Editing a nanobody against ribosomal protein uL23

The target is large ribosomal subunit protein uL23 from Candidatus Woykebacteria, or possibly one domain of it. The site spans its N-terminal stretch, a helix with the loop that follows, and a patch near the C-terminus. All structures and binding effects here are predicted by computer rather than measured in a laboratory.

Target sequence: MKYIIKKPIFSEKSLAETESKKYTFEVEAKANKHQIRSAIEKAFNVNVLDIKTRIIHGKQKRNFRTRTAYSLSDKKIATVLVKADQKIDIFERKEK

Starting nanobody: QVQLQESGGGLVQPGGSLRLSCAASGLTFIFVRMSWYRQAPGKERELVATTGVGTSNAQYADSVKGRFTISRDNAKNTVSLQMNSLKPEDTAVYYCNLDDAARFEPADYWGQGTQVTVSS

In silico complex, binder last:
């Protein structure tokens, strides 16, 4: 079956937000906030204080044979606020 | 199909150290929780240590805090347990557990266990 968490988002903005304990993920579009919170808390052993989601709608395409519009798959983006004494260290560079 | 294989158990004197290792095969998604449990004869299985993808938020049973350290190598899908200052009460079969909790229907996997014996 499908996973709720798809991948971490590593952008200039999302990496800067980690200093404020905010971490951004692409998640399954069908997942609700409760499911996303639970999955992140379990996968990273953290407490999530707040969660914001947004949908990035897929590009509209046209089927020229049927003259109908259709959409590419939507993406859902979740940003979680983690407890101040915790962190999601996959967003950090590891010294080696 | 995820499979877990523990190694590193054995016989050790009190005060000694052992390092347990657990390799996960068939794992296609790294955002899973990995844990060590133990079960002594006649007792219920108990959690020893748990970690998520990173180890920054690792949690330990009170009886092992300061003595045991869980670590995880995500490139090799391996979780390890460094056990220092071992005591006779640490004698148990140690089991690796993988909780694939990021699924819509969570799945749980167990290894066959490795024996740790702490005795004079």
């Amino acid at each position: 079956m499908k996973y709720i968490i798809k991948k971490p988002i590593f952008s200039e903005k999302s990496l800067a937000e980690t200093e404020s304990k905010k971490y951004t993920f692409e998640v399954e579009a069908k997942a609700n906030k409760h499911q996303i919170r639970s999955a992140i808390e379990k996968a990273f052993n953290v407490n999530v204080l707040d969660i914001k989601t947004r949908i990035i709608h897929g590009k509209q395409k046209r089927n020229f044979r049927t003259r109908t519009a259709y959409s590419l798959s939507d993406k859902k983006i979740a940003t979680v606020l983690v407890k101040a004494d915790q962190k999601i260290d996959i967003f950090e560079r590891k010294e080696k | 199909q995820v499979q877990l294989q523990e190694s590193g158990g054995g016989l050790v004197q009190p005060g000694g150290s052992l390092r347990l290792s657990c390799a996960a095969s068939g794992l296609t998604f790294i955002f899973v929780r990995m844990s060590w449990y133990r079960q002594a004869p006649g007792k219920e299985r108990e959690l020893v240590a748990t970690t998520g993808v990173g180890t920054s938020n690792a949690q330990y049973a009170d009886s092992v805090k300061g003595r045991f350290t869980i670590s995880r190598d995500n490139a090799k899908n391996t979780v390890s347990l460094q056990m220092n200052s071992l005591k006779p009460e640490d004698t148990a079969v140690y089991y690796c557990n993988l909780d694939d909790a990021a699924r819509f229907e969570p799945a749980d996997y167990w290894g066959q266990g490795t024996q740790v014996t702490v005795s004079s």

Numbering runs sequentially along each chain, not by an antibody scheme. Residues belong to the binder unless marked as the target's. At the start, CDR1 lays F29 on target Y3 and I5, and F31 on target F44 and I90. CDR2 hydrogen-bonds to target A43, F44, N45, K87 and D89, while CDR3 pairs its backbone with target K2 and I4. Each design edits the incumbent, the best binder so far, and is compared with it.

1. Q: Assume F29N + F31Y + R33Q are introduced into CDR1. Is binding predicted to drop? A: No, it is predicted to rise, and this design becomes the incumbent. N29 keeps target Y3 but releases I5, while Y31 takes up target I5, keeps F44 and leaves I90. R33 only grazes target K42 and N45, whereas Q33 packs against the lysine and hydrogen-bonds to the asparagine. Removing a positive charge beside a lysine plausibly helps, though no edit can be credited alone.

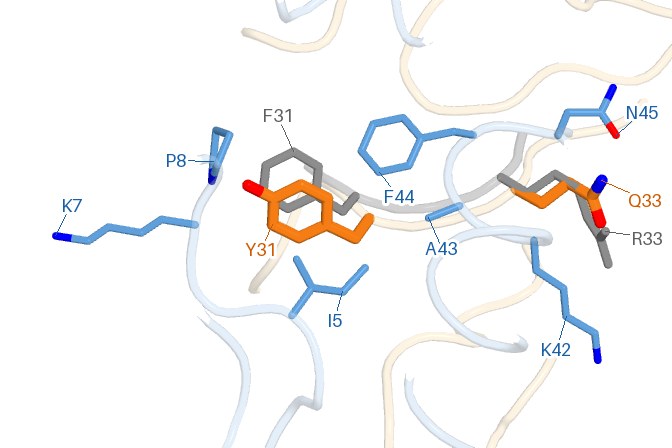
F31Y and R33Q near target I5, K42, F44 and N45, with old side chains gray, new ones orange and target residues blue. Only one of the repeated predictions is pictured each time, with dashes for its possible hydrogen bonds; the text follows the consensus of the predictions, so the two can differ.

2. Q: Does N29D + A101R + R103I raise predicted binding? A: It doesn't; it lowers it. D29 rests on target Y3 as N29 does, and I103 keeps that tyrosine while adding target K2. In CDR3, R101 still packs against target K42 but, unlike alanine, brings a positive charge close to it. Repulsion is a reasonable suspect among these edits.

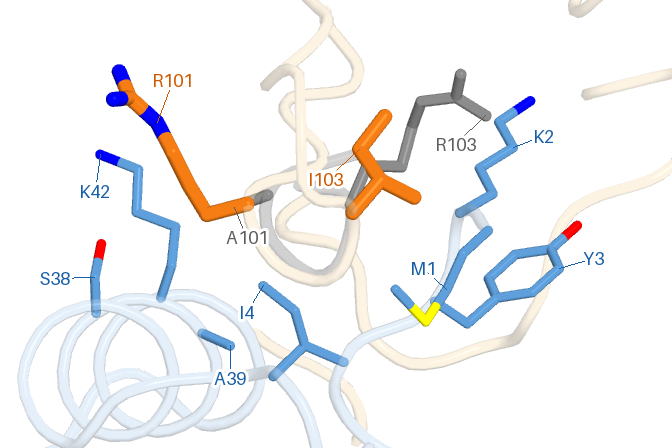
R103I and A101R near target K2, Y3 and K42.

3. Q: How does R103F, in CDR3, compare with the incumbent in predicted binding? A: It probably underperforms it by a wide margin. Both arginine and phenylalanine pack against target Y3, so the ring gains no new partner in this background. The contacts do not explain so large a loss.

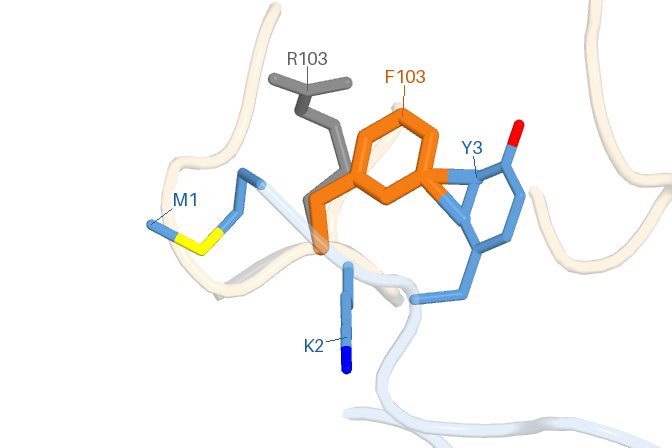
R103F beside target M1, K2 and Y3.

4. Q: Can G52N + G54K + A102L out-bind the incumbent in the model? A: No, it falls far short, and the nanobody cannot be placed reliably. In the incumbent, G52 skims target K42 through N45, G54 skims target D89, and A102 makes a backbone hydrogen bond with target I4. Larger side chains may crowd these close approaches, but there are no dependable new contacts to check.

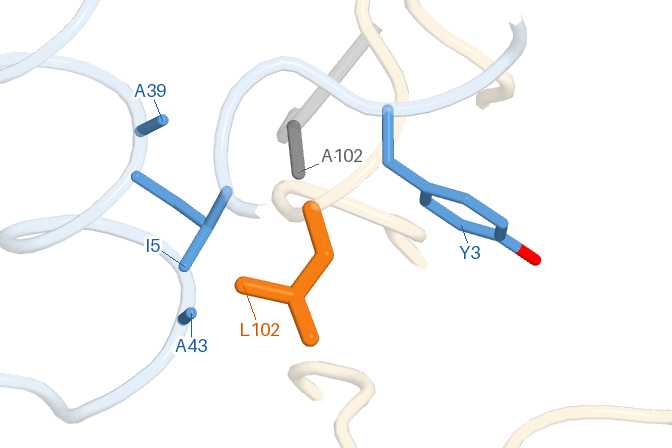
A102L near target Y3, I5, A39 and A43.

5. Q: Suppose V53A + S56G + R103V are made. Is binding predicted to drop? A: Yes, it is predicted to drop. A53 preserves the backbone bond to target A43 and the packing on target F44, and V103 keeps target Y3 while adding M1. In CDR2, G56 lacks the hydroxyl that bonds to target D89 and no longer packs on target K87. That loss may matter, even though the T55 backbone now bonds to the aspartate.

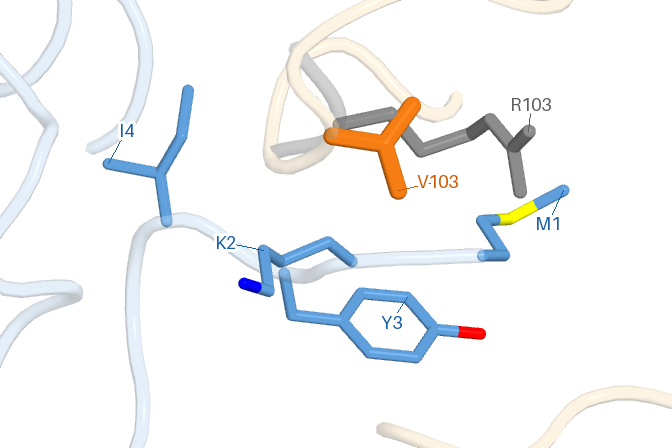
R103V beside target M1, K2, Y3 and I4.

6. Q: Does Y31N + S56R + D100L strengthen predicted binding? A: It doesn't; it weakens it sharply, leaving no trustworthy arrangement of the complex. The edits remove the ring lying on target I5 and F44, the serine bonded to target D89, and the aspartate bonded to target Y3. Stripping anchors from every CDR at once is probably too much, and their separate costs are unknown.

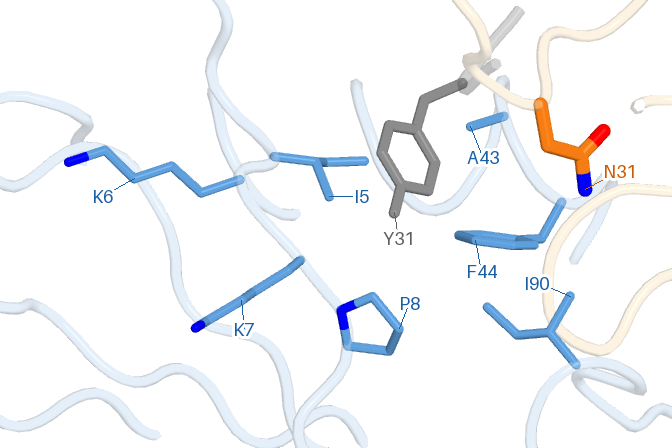
Y31N, laid onto the earlier design's pose, near target I5, P8, F44 and I90.

7. Q: How is N57R + A58L + A102V expected to fare against the incumbent? A: It probably does far worse, and its position on the target is uncertain. N57 in CDR2 hydrogen-bonds to the backbone of target F44 and K87, a short-range job for which a long arginine seems ill suited. A58 only brushes target N45. Valine also adds branching where A102 pairs with target I4, so the cause remains open.

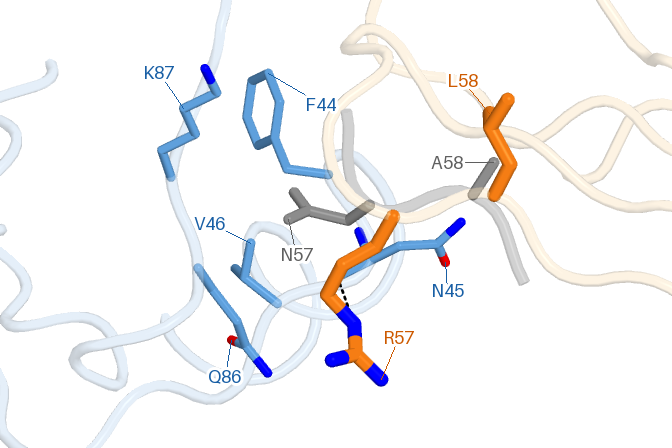
N57R and A58L near target F44, N45, Q86 and K87.

8. Q: Can N29S + T55F + F104V beat the incumbent's predicted binding? A: No, it falls well below it. S29 still touches target Y3, and F55 gains a backbone bond to target D89. In CDR3, V104 keeps its hold on target K2 but loses the ring's packing on target M1, I4, E28, K30, A31 and Q35. Valine is probably too small for that pocket. Q33 also loses its bond to target N45.

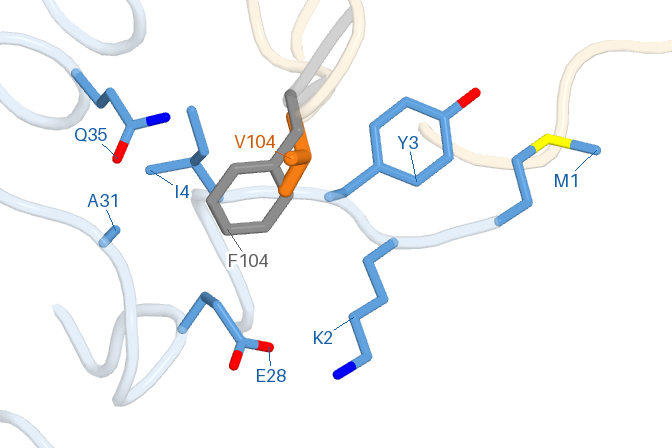
F104V among target K2, I4, E28, A31 and Q35.

9. Q: Assume T28E is introduced into CDR1. Is binding predicted to drop? A: No, it is predicted to rise, making this the new incumbent. Threonine offers a hydrogen bond to target Y3. The longer glutamate keeps such a bond, packs against the ring and forms a salt bridge with target K2. Its reach and negative charge both appear to suit this spot, although R103 now sits close to the same lysine.

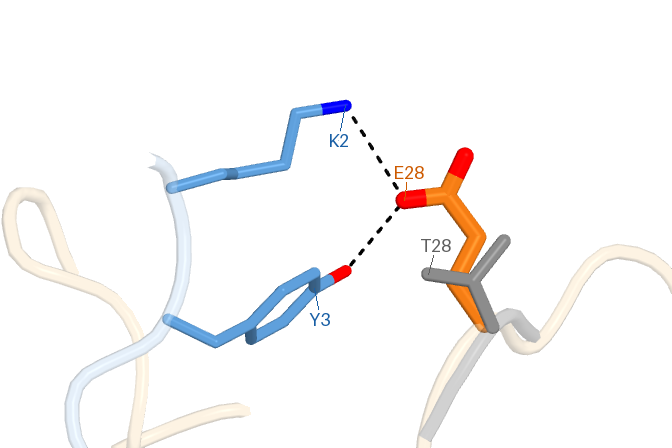
T28E beside target K2 and Y3.

10. Q: Does G52S + S56K + D99W raise predicted binding? A: It doesn't; it lowers it greatly. S52 gains packing and a backbone-directed hydrogen bond at target F44. However, K56 gives up serine's bonds to target D89 and puts a positive charge near target K87. In CDR3, W99 forfeits aspartate's salt bridge with target K42 and finds no lasting partner. These polar losses likely outweigh the gain.

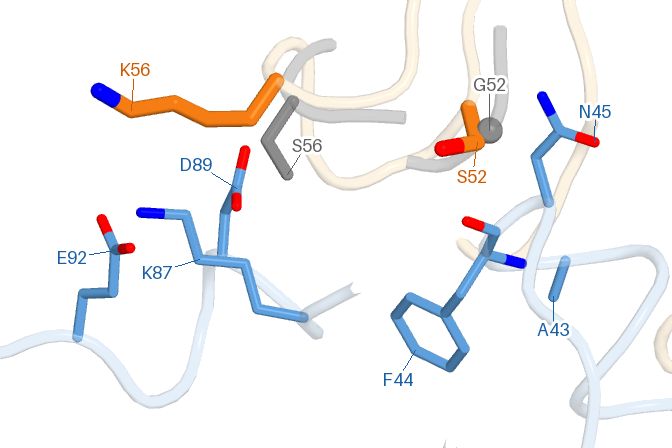
S56K and G52S near target F44, N45, K87 and D89.

11. Q: How does R103F compare in predicted binding with an incumbent that carries E28? A: It probably matches it, and the edit is not kept. F103 leaves target K2, ending a like-charge encounter, and packs on target M1 and Y3. V2 and L27 gain packing on those same residues, respectively. E28 loses its salt bridge and now bonds to target Y3 through its backbone, while Q33 loses its bond to target N45. Gains and losses seem to cancel, and the contrast with design 3 shows that background matters.

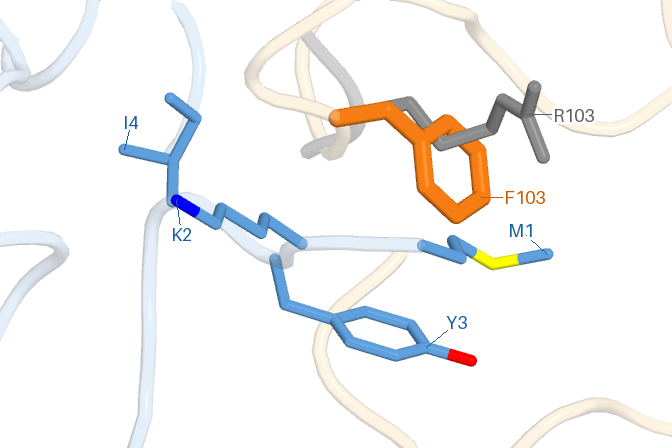
R103F near target M1, K2, Y3 and I4.

12. Q: Can N29L + G52R + F104I out-bind the incumbent in the model? A: No, it trails badly, with no dependable placement on the target. N29 sits against target Y3, G52 leaves little apparent room for arginine beside target A43 through N45, and F104 fills the pocket around target I4 and A31. Crowding in CDR2 or loss of the ring could each be responsible.

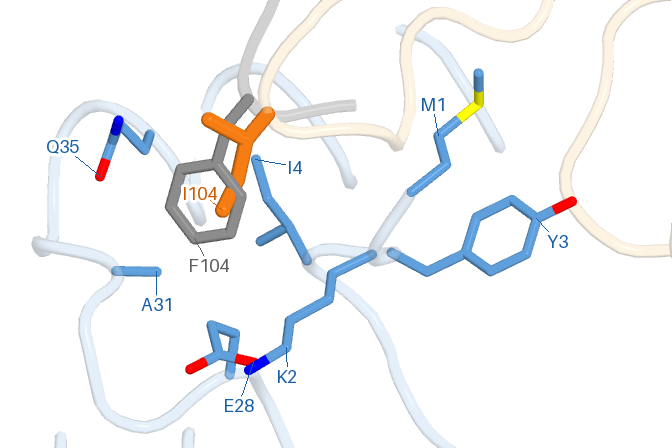
F104I among target K2, I4, E28, A31 and Q35.

13. Q: Suppose V53L + D99I + F104Y are made. Is binding predicted to drop? A: Yes, a drop is predicted. L53 keeps valine's contacts and reaches target I90. Y104 stays in the pocket and bonds to the backbone of target A31, but sheds packing on target M1, K2 and Y3. I99 cannot make the salt bridge with target K42, which plausibly contributes. Q33 loses its bond to target N45 as well.

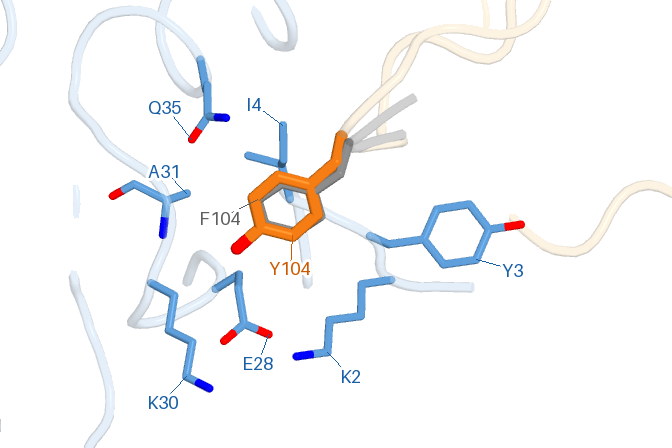
F104Y among target K2, I4, E28, A31 and Q35.

14. Q: Does S56N + A102P + F104W improve predicted binding? A: It doesn't; binding is predicted to be much weaker, and the geometry of the complex is unresolved. Proline has no backbone NH and may disrupt the pairing of A102 with target I4. Tryptophan may overfill the F104 pocket, and asparagine may not reproduce serine's bonds to target D89. None of these ideas is tested separately.

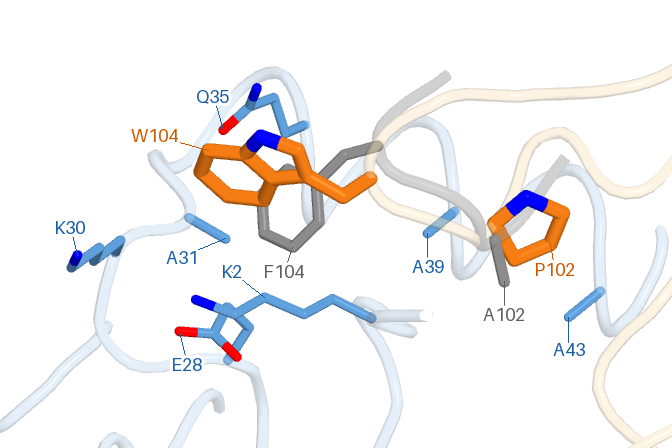
F104W and A102P near target K2, E28, A31, Q35 and A39.

15. Q: How is N29T + G54S + R103F expected to compare with the incumbent? A: It probably outperforms it, and takes its place. T29 stays on target Y3, S54 only brushes target D89 as glycine does, and F103 trades target K2 for M1. E28 and Q33 lose the same bonds as in design 11, while Y31 gains target P8 and Q33 packs on target K42. Since R103F alone ties, the advantage appears to need N29T, G54S or both, perhaps through subtle loop shaping.

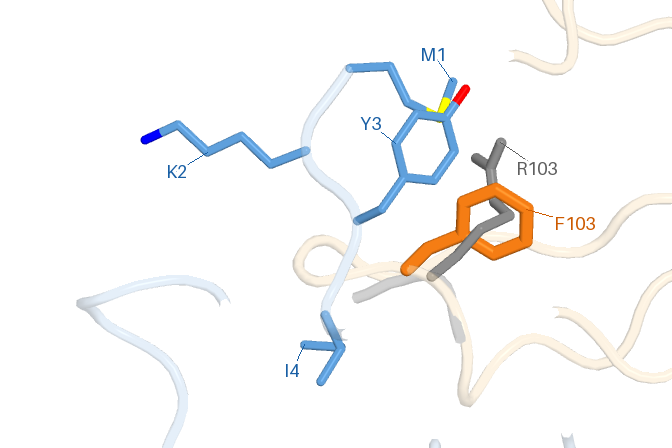
R103F alongside target M1, K2, Y3 and I4.

16. Q: Can V32Y, in CDR1, beat the incumbent's predicted binding? A: No, it falls far short. Neither side chain does more than graze target A43. Elsewhere, Y31 loses target P8, A101 loses target S38, and F104 loses a backbone bond to target Q35, though N57 gains a bond to target K87. The bulky ring may act indirectly, by shifting the nanobody's loops.

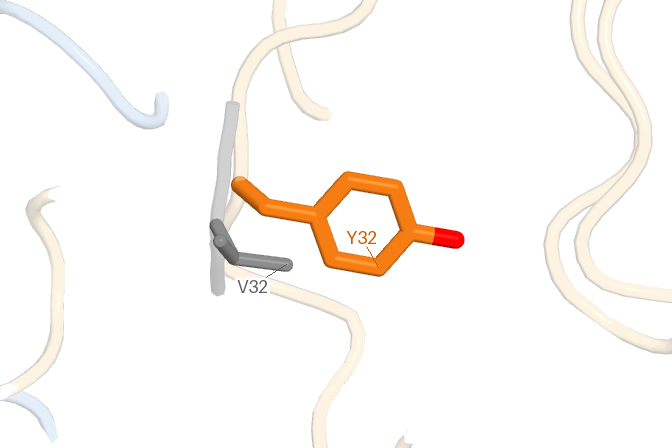
V32Y, with no target residue close enough to be drawn.

17. Q: Assume Q33E is introduced. Is binding predicted to drop? A: Yes, it is predicted to drop steeply. Glutamate packs on target K42 as glutamine does but forms no salt bridge, and F104 loses its backbone bond to target Q35. The contacts explain little. With D99 already paired to the lysine, another acid may pay to shed water without earning a partner.

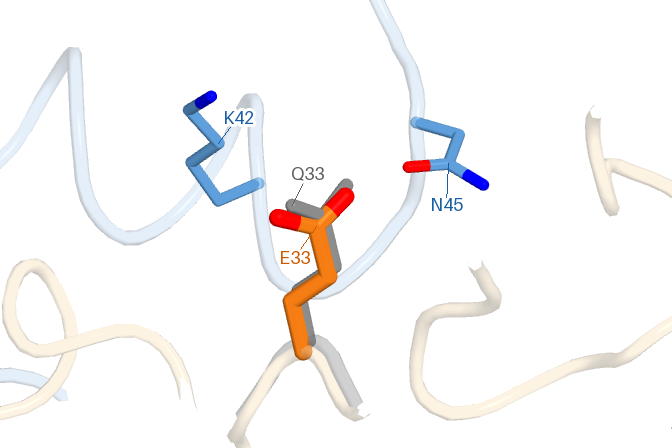
Q33E beside target K42 and N45.

The best design overall is design 15, which carries T28E + F29T + F31Y + R33Q + G54S + R103F. It has a confidently modelled interface and is predicted to bind far better than the start.

Final nanobody: QVQLQESGGGLVQPGGSLRLSCAASGLETIYVQMSWYRQAPGKERELVATTGVSTSNAQYADSVKGRFTISRDNAKNTVSLQMNSLKPEDTAVYYCNLDDAAFFEPADYWGQGTQVTVSS

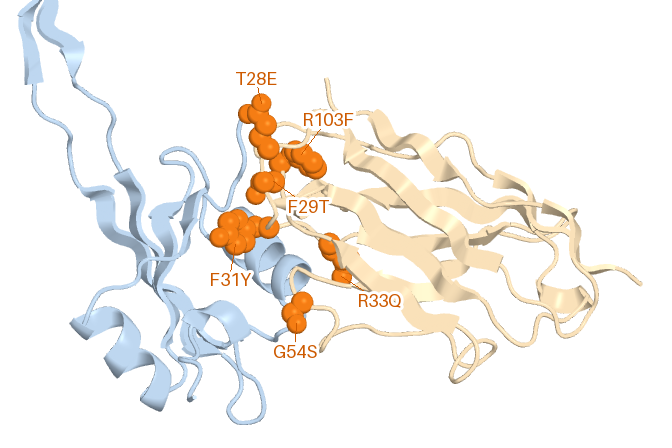
The whole final complex, with the target pale blue, the binder pale orange and side chains that differ from the start as orange spheres.

At the target's N-terminus, the predictions favor backbone pairing by A102 and F104, with phenylalanine filling the pocket lined by target I4, E28, A31 and Q35. Target Y3 is covered by L27, E28, T29 and F103. Glutamate is favored over threonine at 28, although its salt bridge is absent from the final model, and phenylalanine at 103 suits only some backgrounds.

Along the helix, they favor an aromatic Y31 over target I5, P8 and F44, and a compact hydrophobic V53 against target A43 and F44. Target K42 is best met by an acidic D99, a neutral Q33 and a small A101. Short polar side chains suit the rest of CDR2, with S56 bonding to target D89 and N57 to the backbone of target F44.

The predictions weigh most directly against tyrosine at 32 and glutamate at 33, each tested alone. Combined edits also suggest avoiding positive charges beside target K42 or K87, anything larger than glycine at 52 or alanine at 102, and replacement of D99, S56 or F104.